# Reshaping a minibinder against a RavA-like AAA lid domain

A target tyrosine lay beneath the binder's fourth helix, beside a patch of leucines bordered by arginine and lysine. It belonged to an ATPase RavA-like AAA lid domain-containing protein from Bacteroidota, and the binder was an 80-residue helical design.

Target sequence: MLQLQAAIPGIDLQPVRAQYVELISKLRLAGVAVSDRRAVKLQRLLAASALLCQRTTVIPSDMWVLRYIWDTDEQREVIAGIVNAVVEADEQPGQHPRALGAEAPNADAILSEVQALTAQWDQAETSLAERTVIKDQLRYLHGRAQWLPNEVQRSYVQEPLDALWQKVLQA

Starting binder: QPSEAERRRVLEELTPIIKELGGSGELAEEVALILEDERIFRFLAAFLEVLGDDDDEDKKMIYRILEDFVEQYKRRRRRQ

Structure prediction before any mutation:
């Protein structure tokens, strides 16, 4: 158990403090028992989420970790509804992949975007600036593909992704 | 990148939690497999470090996370 506890105090929770207090209040009103001791511990998990995303500041989507505090199956959906309302409203970059709901990626949409980027990359008139944008979009799509729910879907998009990435590396 | 020794250490901490909460040996084996993914390993190691080791609420939370991560892993490999 190594370095995380030393780094957690340096993570800034101030931007989400009011939202966190409100979220805990909503959970308690819905009948979910969250002791003060547990509420303090759970803040450290928000900080851990931020740190694992290489951030020094907690964002609202880090509250995704609270999806797992349920004791009964009946609580599970209530908690998810409360937590997801906060997480899905967060538009900040650098969200933990689990916050985005990894089971949400659409393989056909990813493949369509990869095919469009490949066609754009292959055009002789494509500028250096346009190629830089394509590289950034490729990194994003590669990250999304890792969260596809099964190997058939992942393999479906991975070959075109790898092919375009090879072209990018050769440039 | 986590070493094999680091992965084994985390698995050794998770195994008693799995057994205490009624998890199967199959679940323990599948947790060992998902720890090969660096991102999953780092997340689980961080949660173990933060949550500590003797609180029933924390053990239940860790167990729920393990079940969810294993289920997502199974969905990904069902097509093989």

All structures were computed, and each change in binding reflects a prediction model's assessment of the interface rather than a measurement. Each mutant was compared with the parent sequence, meaning the best design up to that point. Residues belong to the binder unless marked as the target's.

## 1. E57->D/Q72->K

E57->D/Q72->K left predicted binding about level. On helix 4, the shorter D57 kept the salt bridge to target R38 but sat near the like charge of target D71. K72 traded a hydrogen bond to target R98 for contact with target L100 and G101.

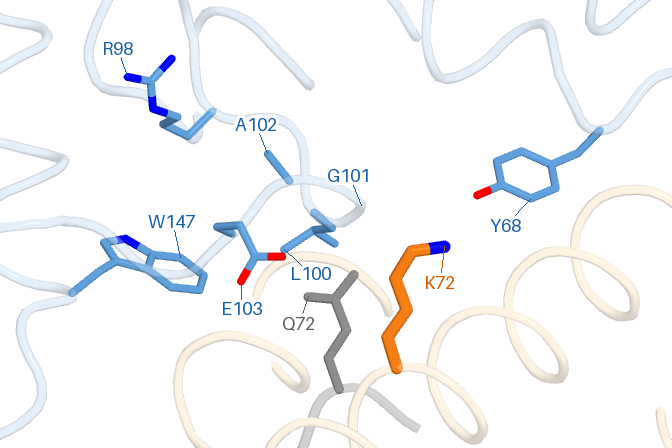
Q72->K, with the old side chain gray, the new one orange, and target residues including R98, L100 and G101 blue. Here and below, any dashes link polar atoms that lie close in one sampled model; the text follows the consensus of the predictions, so the two can differ.

## 2. Y73->H

Y73->H made no appreciable difference to computed binding. Neither ring at this helix 4 position held a lasting contact with the target, although the binder shifted.

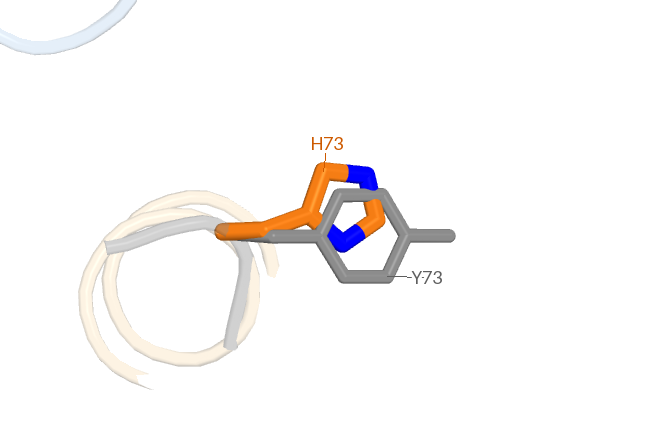
Y73->H, with the old binder laid onto the new pose and no target residue close enough to draw.

## 3. R42->W/R76->V

R42->W/R76->V came out even in the prediction. The binder moved, and position 42 on helix 3 went from grazing target L52 to resting against target L4. On helix 4, V76 gave up only faint contacts with target A102 and W147.

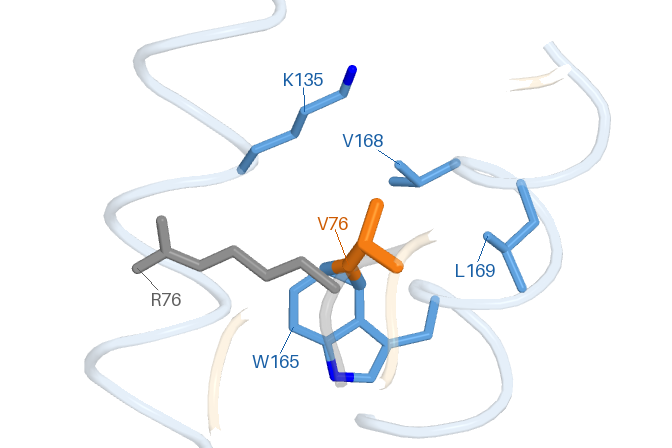
R76->V, overlaid in the new pose, with target K135, W165, V168 and L169.

## 4. R64->N

With R64->N, predicted binding was far stronger, and this mutant became the parent sequence. Arginine on helix 4 had lain against target Y68 and W70; asparagine kept both contacts and added hydrogen bonds to their backbone. Its short amide probably suited that stretch of main chain better than a long, flexible cation. The binder also shifted, bringing K60 against target W70 and D71.

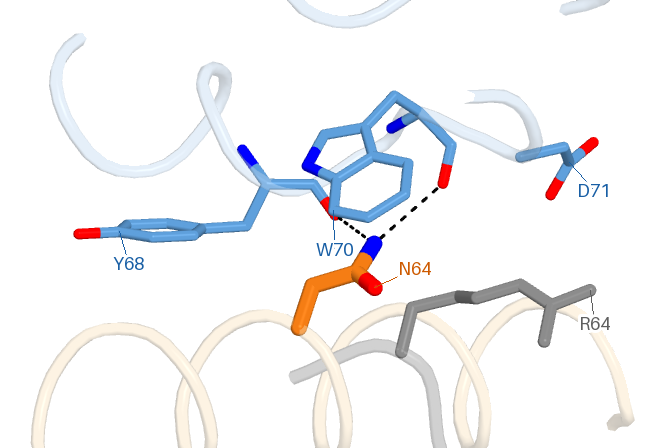
R64->N beside target Y68, W70 and D71.

## 5. M61->L

Computed binding held steady with M61->L. Methionine on helix 4 had reached target L42, L45, Y68 and I69, whereas leucine met only L45 and Y68 of these. A shorter hydrophobic side chain apparently sufficed.

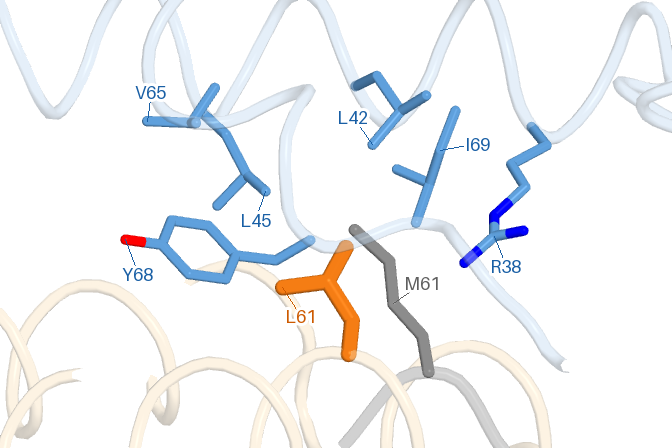
M61->L among target L42, L45, Y68 and I69.

## 6. E49->I

E49->I tied with the parent sequence in the prediction. Isoleucine on helix 3 retained glutamate's contact with target Q5 and added target M1 as the binder shifted, suggesting that the charge was dispensable.

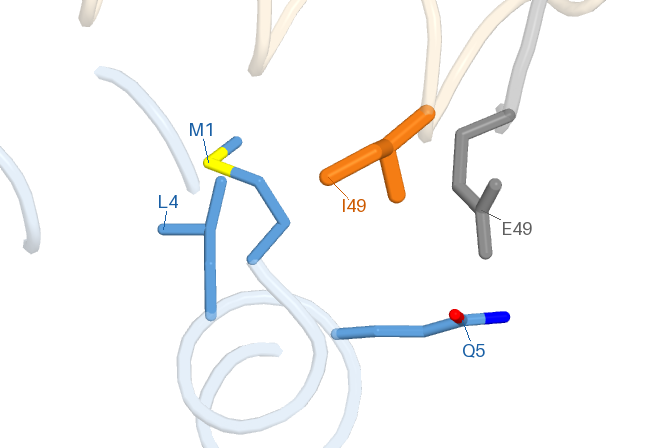
E49->I near target M1, L4 and Q5.

## 7. A45->L/K60->D

A45->L/K60->D came out behind in the prediction. L45 gave helix 3 a new contact with target M1, but D60 lost lysine's packing against target W70 and D71 and put a negative charge near the latter. Repulsion was a plausible cause, though neither replacement was tested alone and the binder moved.

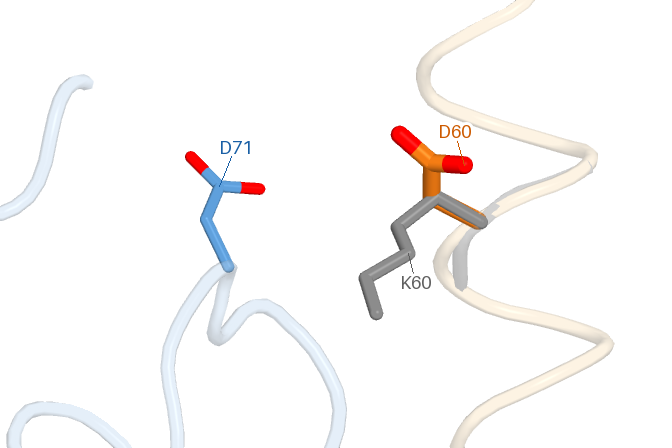
K60->D, overlaid in the new pose, beside target D71.

## 8. A46->Y/D55->S

Predicted binding was much the same after A46->Y/D55->S. On helix 3, tyrosine extended alanine's contact with target L52 to target L4 and L51, while S55 in the loop lost the salt bridge to target R37. Gains and losses may have cancelled in the altered pose.

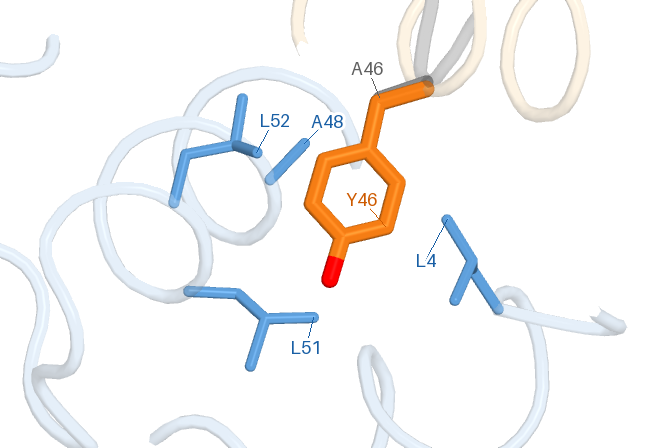
A46->Y, overlaid in the new pose, with target L4, A48, L51 and L52.

## 9. R42->L

R42->L neither raised nor lowered computed binding appreciably. Leucine only brushed target L52, where arginine had packed. As the binder resettled, R39 reached target Q146 and R76 reached target P149, but F47 left target W64.

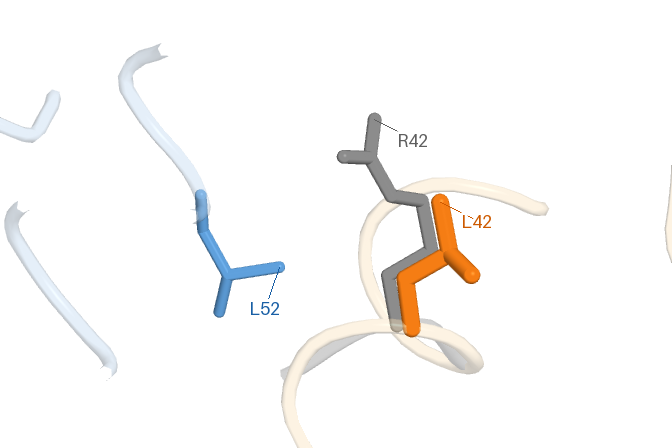
R42->L, overlaid in the new pose, next to target L52.

## 10. F43->Y/N64->S

F43->Y/N64->S weakened predicted binding. On helix 3, Y43 kept target L52 but exchanged target W64 for target H96 and W147. S64 hydrogen-bonded to target W70 but lacked asparagine's bonds to the target backbone, and K60 lost its contacts as the binder moved. Either replacement could have been responsible.

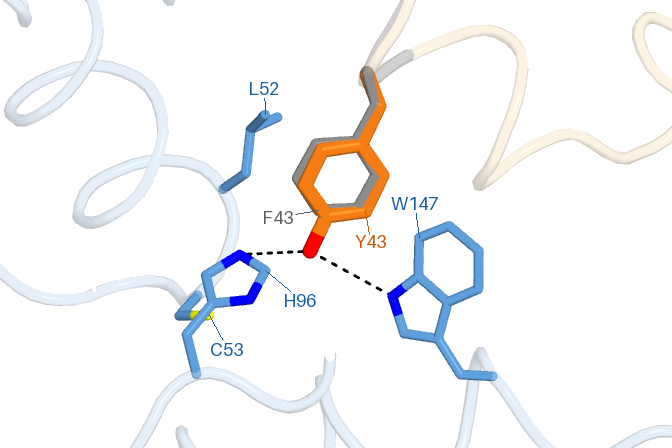
F43->Y, overlaid in the new pose, with target L52, H96 and W147.

## 11. E49->D

E49->D left computed binding essentially unchanged. Aspartate stayed against target Q5 and added a backbone hydrogen bond to it. Glutamate, isoleucine and aspartate had all fared alike, suggesting a tolerant position.

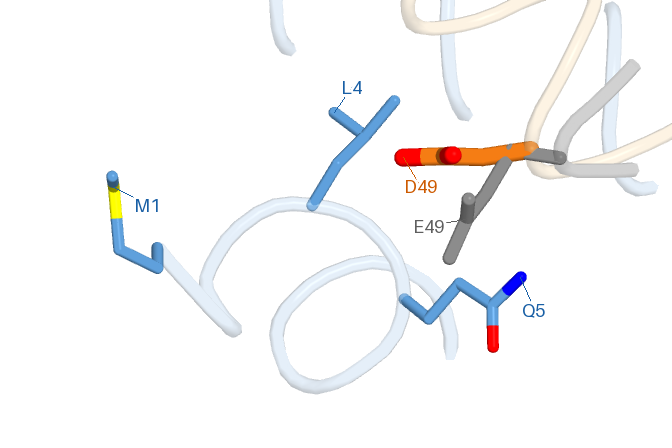
E49->D near target M1, L4 and Q5.

## 12. R42->K/E57->D

The prediction put R42->K/E57->D level with the parent sequence. Both replacements conserved charge. K42 only skimmed target L52, and D57 lost the salt bridge to target R38 while keeping its packing and backbone hydrogen bond there.

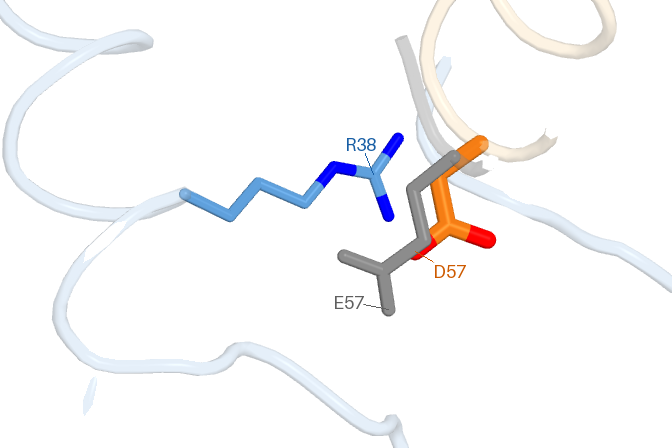
E57->D beside target R38.

## 13. F47->A/Y73->H

Computed binding went up with F47->A/Y73->H, and both replacements entered the parent sequence. F47 on helix 3 had pressed against target L45, W64 and V65, whereas alanine scarcely reached the first of these. Position 73 still had no stable partner.

The binder shifted, bringing F43 onto target V65 and V50 onto target K41, so removing a bulky ring may have let the helix seat better. Y73->H alone had been neutral, which hinted at A47, but that was in an earlier parent sequence.

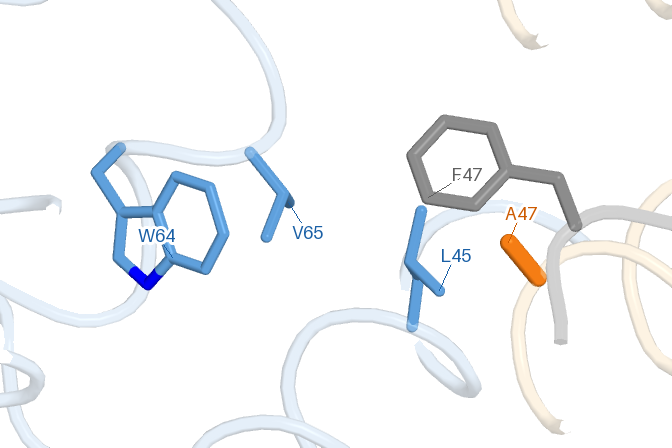
F47->A facing target L45, W64 and V65.

## 14. I65->M/R76->K

I65->M/R76->K had little effect on predicted binding. Both helix 4 replacements preserved their chemical character and their partners: target Y68 for position 65 and target A104 for position 76.

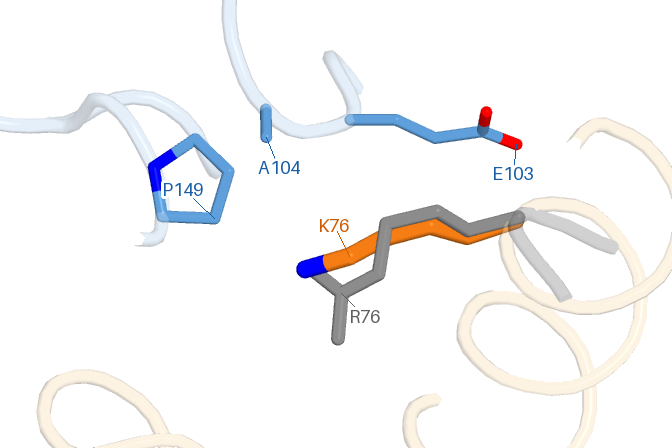
R76->K near target E103, A104 and P149.

## 15. E57->K/D58->L

Computed binding went down with E57->K/D58->L. Both helix 4 acids had formed salt bridges to target R38, and D58 another to target K41. K57 paired with target D71 instead, while L58 merely leaned on target R38. Leaving this basic patch without those counter-charges probably outweighed the new pairing.

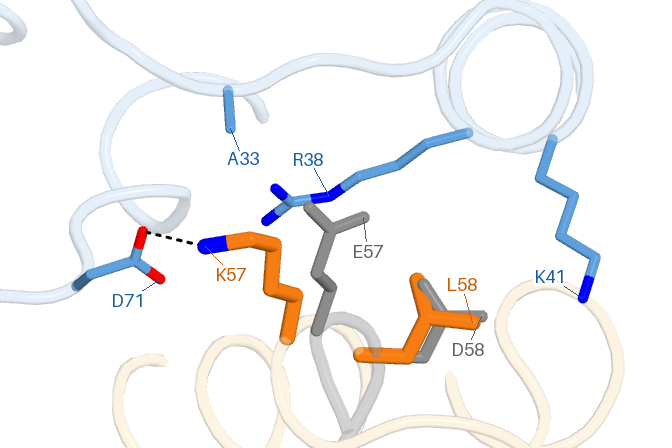
E57->K/D58->L with target A33, R38, K41 and D71.

## 16. I40->D/Q72->D

I40->D/Q72->D came out ahead in the prediction and became the parent sequence. I40 on helix 3 and Q72 on helix 4 had made only glancing contact with target R98; both aspartates formed salt bridges to it. Arginine can engage several carboxylates, which may explain the gain, although E38 also acquired a salt bridge to target R154.

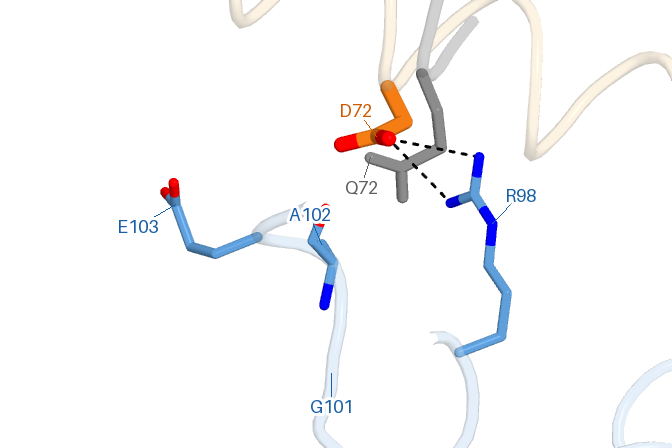
Q72->D with target R98, G101, A102 and E103.

## 17. Q1->S/D72->S

Predicted binding stayed about the same with Q1->S/D72->S. At the N-terminus, S1 lost a marginal contact with target E151. S72 swapped the salt bridge to target R98 for a hydrogen bond, suggesting that a second acid was optional while D40 remained.

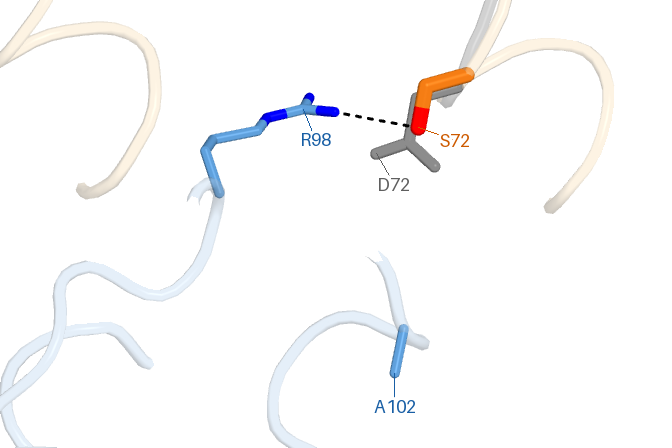
D72->S beside target R98 and A102.

## 18. E38->I/L51->P

E38->I/L51->P fell far behind in the prediction. I38 lost the salt bridge to target R154 and the backbone hydrogen bond with target P149, while P51 lost contact with target K41. The binder shifted, separating D40 from target R98. Proline lacks a backbone NH and may have distorted helix 3, but its effect could not be separated from the loss of the acid.

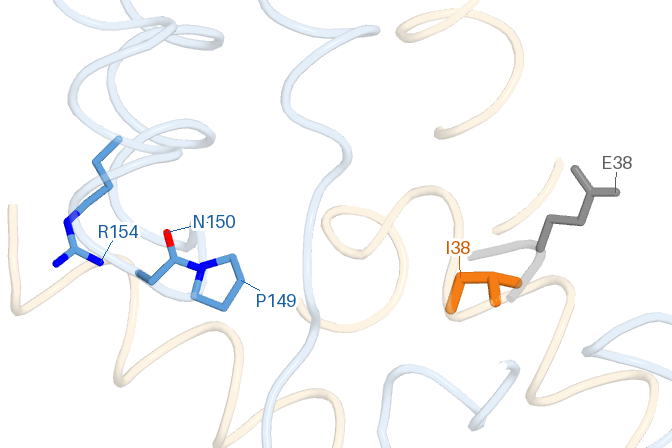
E38->I near target P149, N150 and R154.

## The resulting design

The best design was mutant 16, carrying I40->D/F47->A/R64->N/Q72->D/Y73->H, and its predicted binding was far stronger than the starting binder's.

Final sequence: QPSEAERRRVLEELTPIIKELGGSGELAEEVALILEDERDFRFLAAALEVLGDDDDEDKKMIYNILEDFVEDHKRRRRRQ

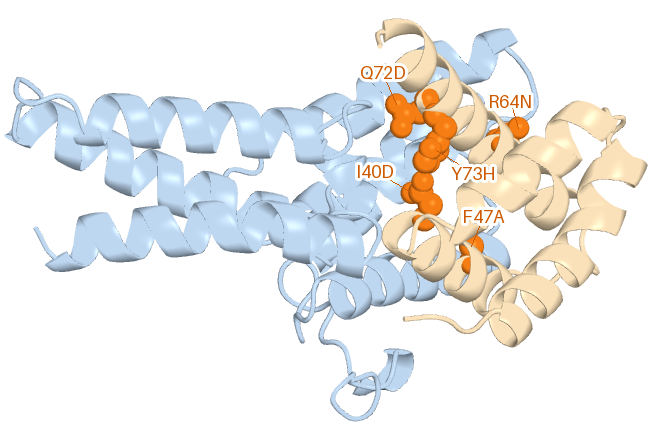
The final complex, with the target pale blue, the binder pale orange and the replaced side chains as orange spheres.

The predictions favored asparagine at 64, bonded to the backbone of target Y68 and W70; this was the only gain traced to a single replacement. Hydrophobic F43, V50, M61 and I65 covered the surface around target L45 and Y68, apparently best with a small residue at 47. Around that core, the predictions favored acids facing basic residues: 57 and 58 toward target R38 and K41, 40 toward target R98, and probably 38 toward target R154. Position 72 accepted aspartate or serine, and 42 and 49 tolerated varied side chains.

The changes to avoid, all inferred from paired replacements, were an acid at 60 beside target D71, removal of both acids at 57 and 58, tyrosine at 43 with serine at 64, and especially isoleucine at 38 with proline at 51.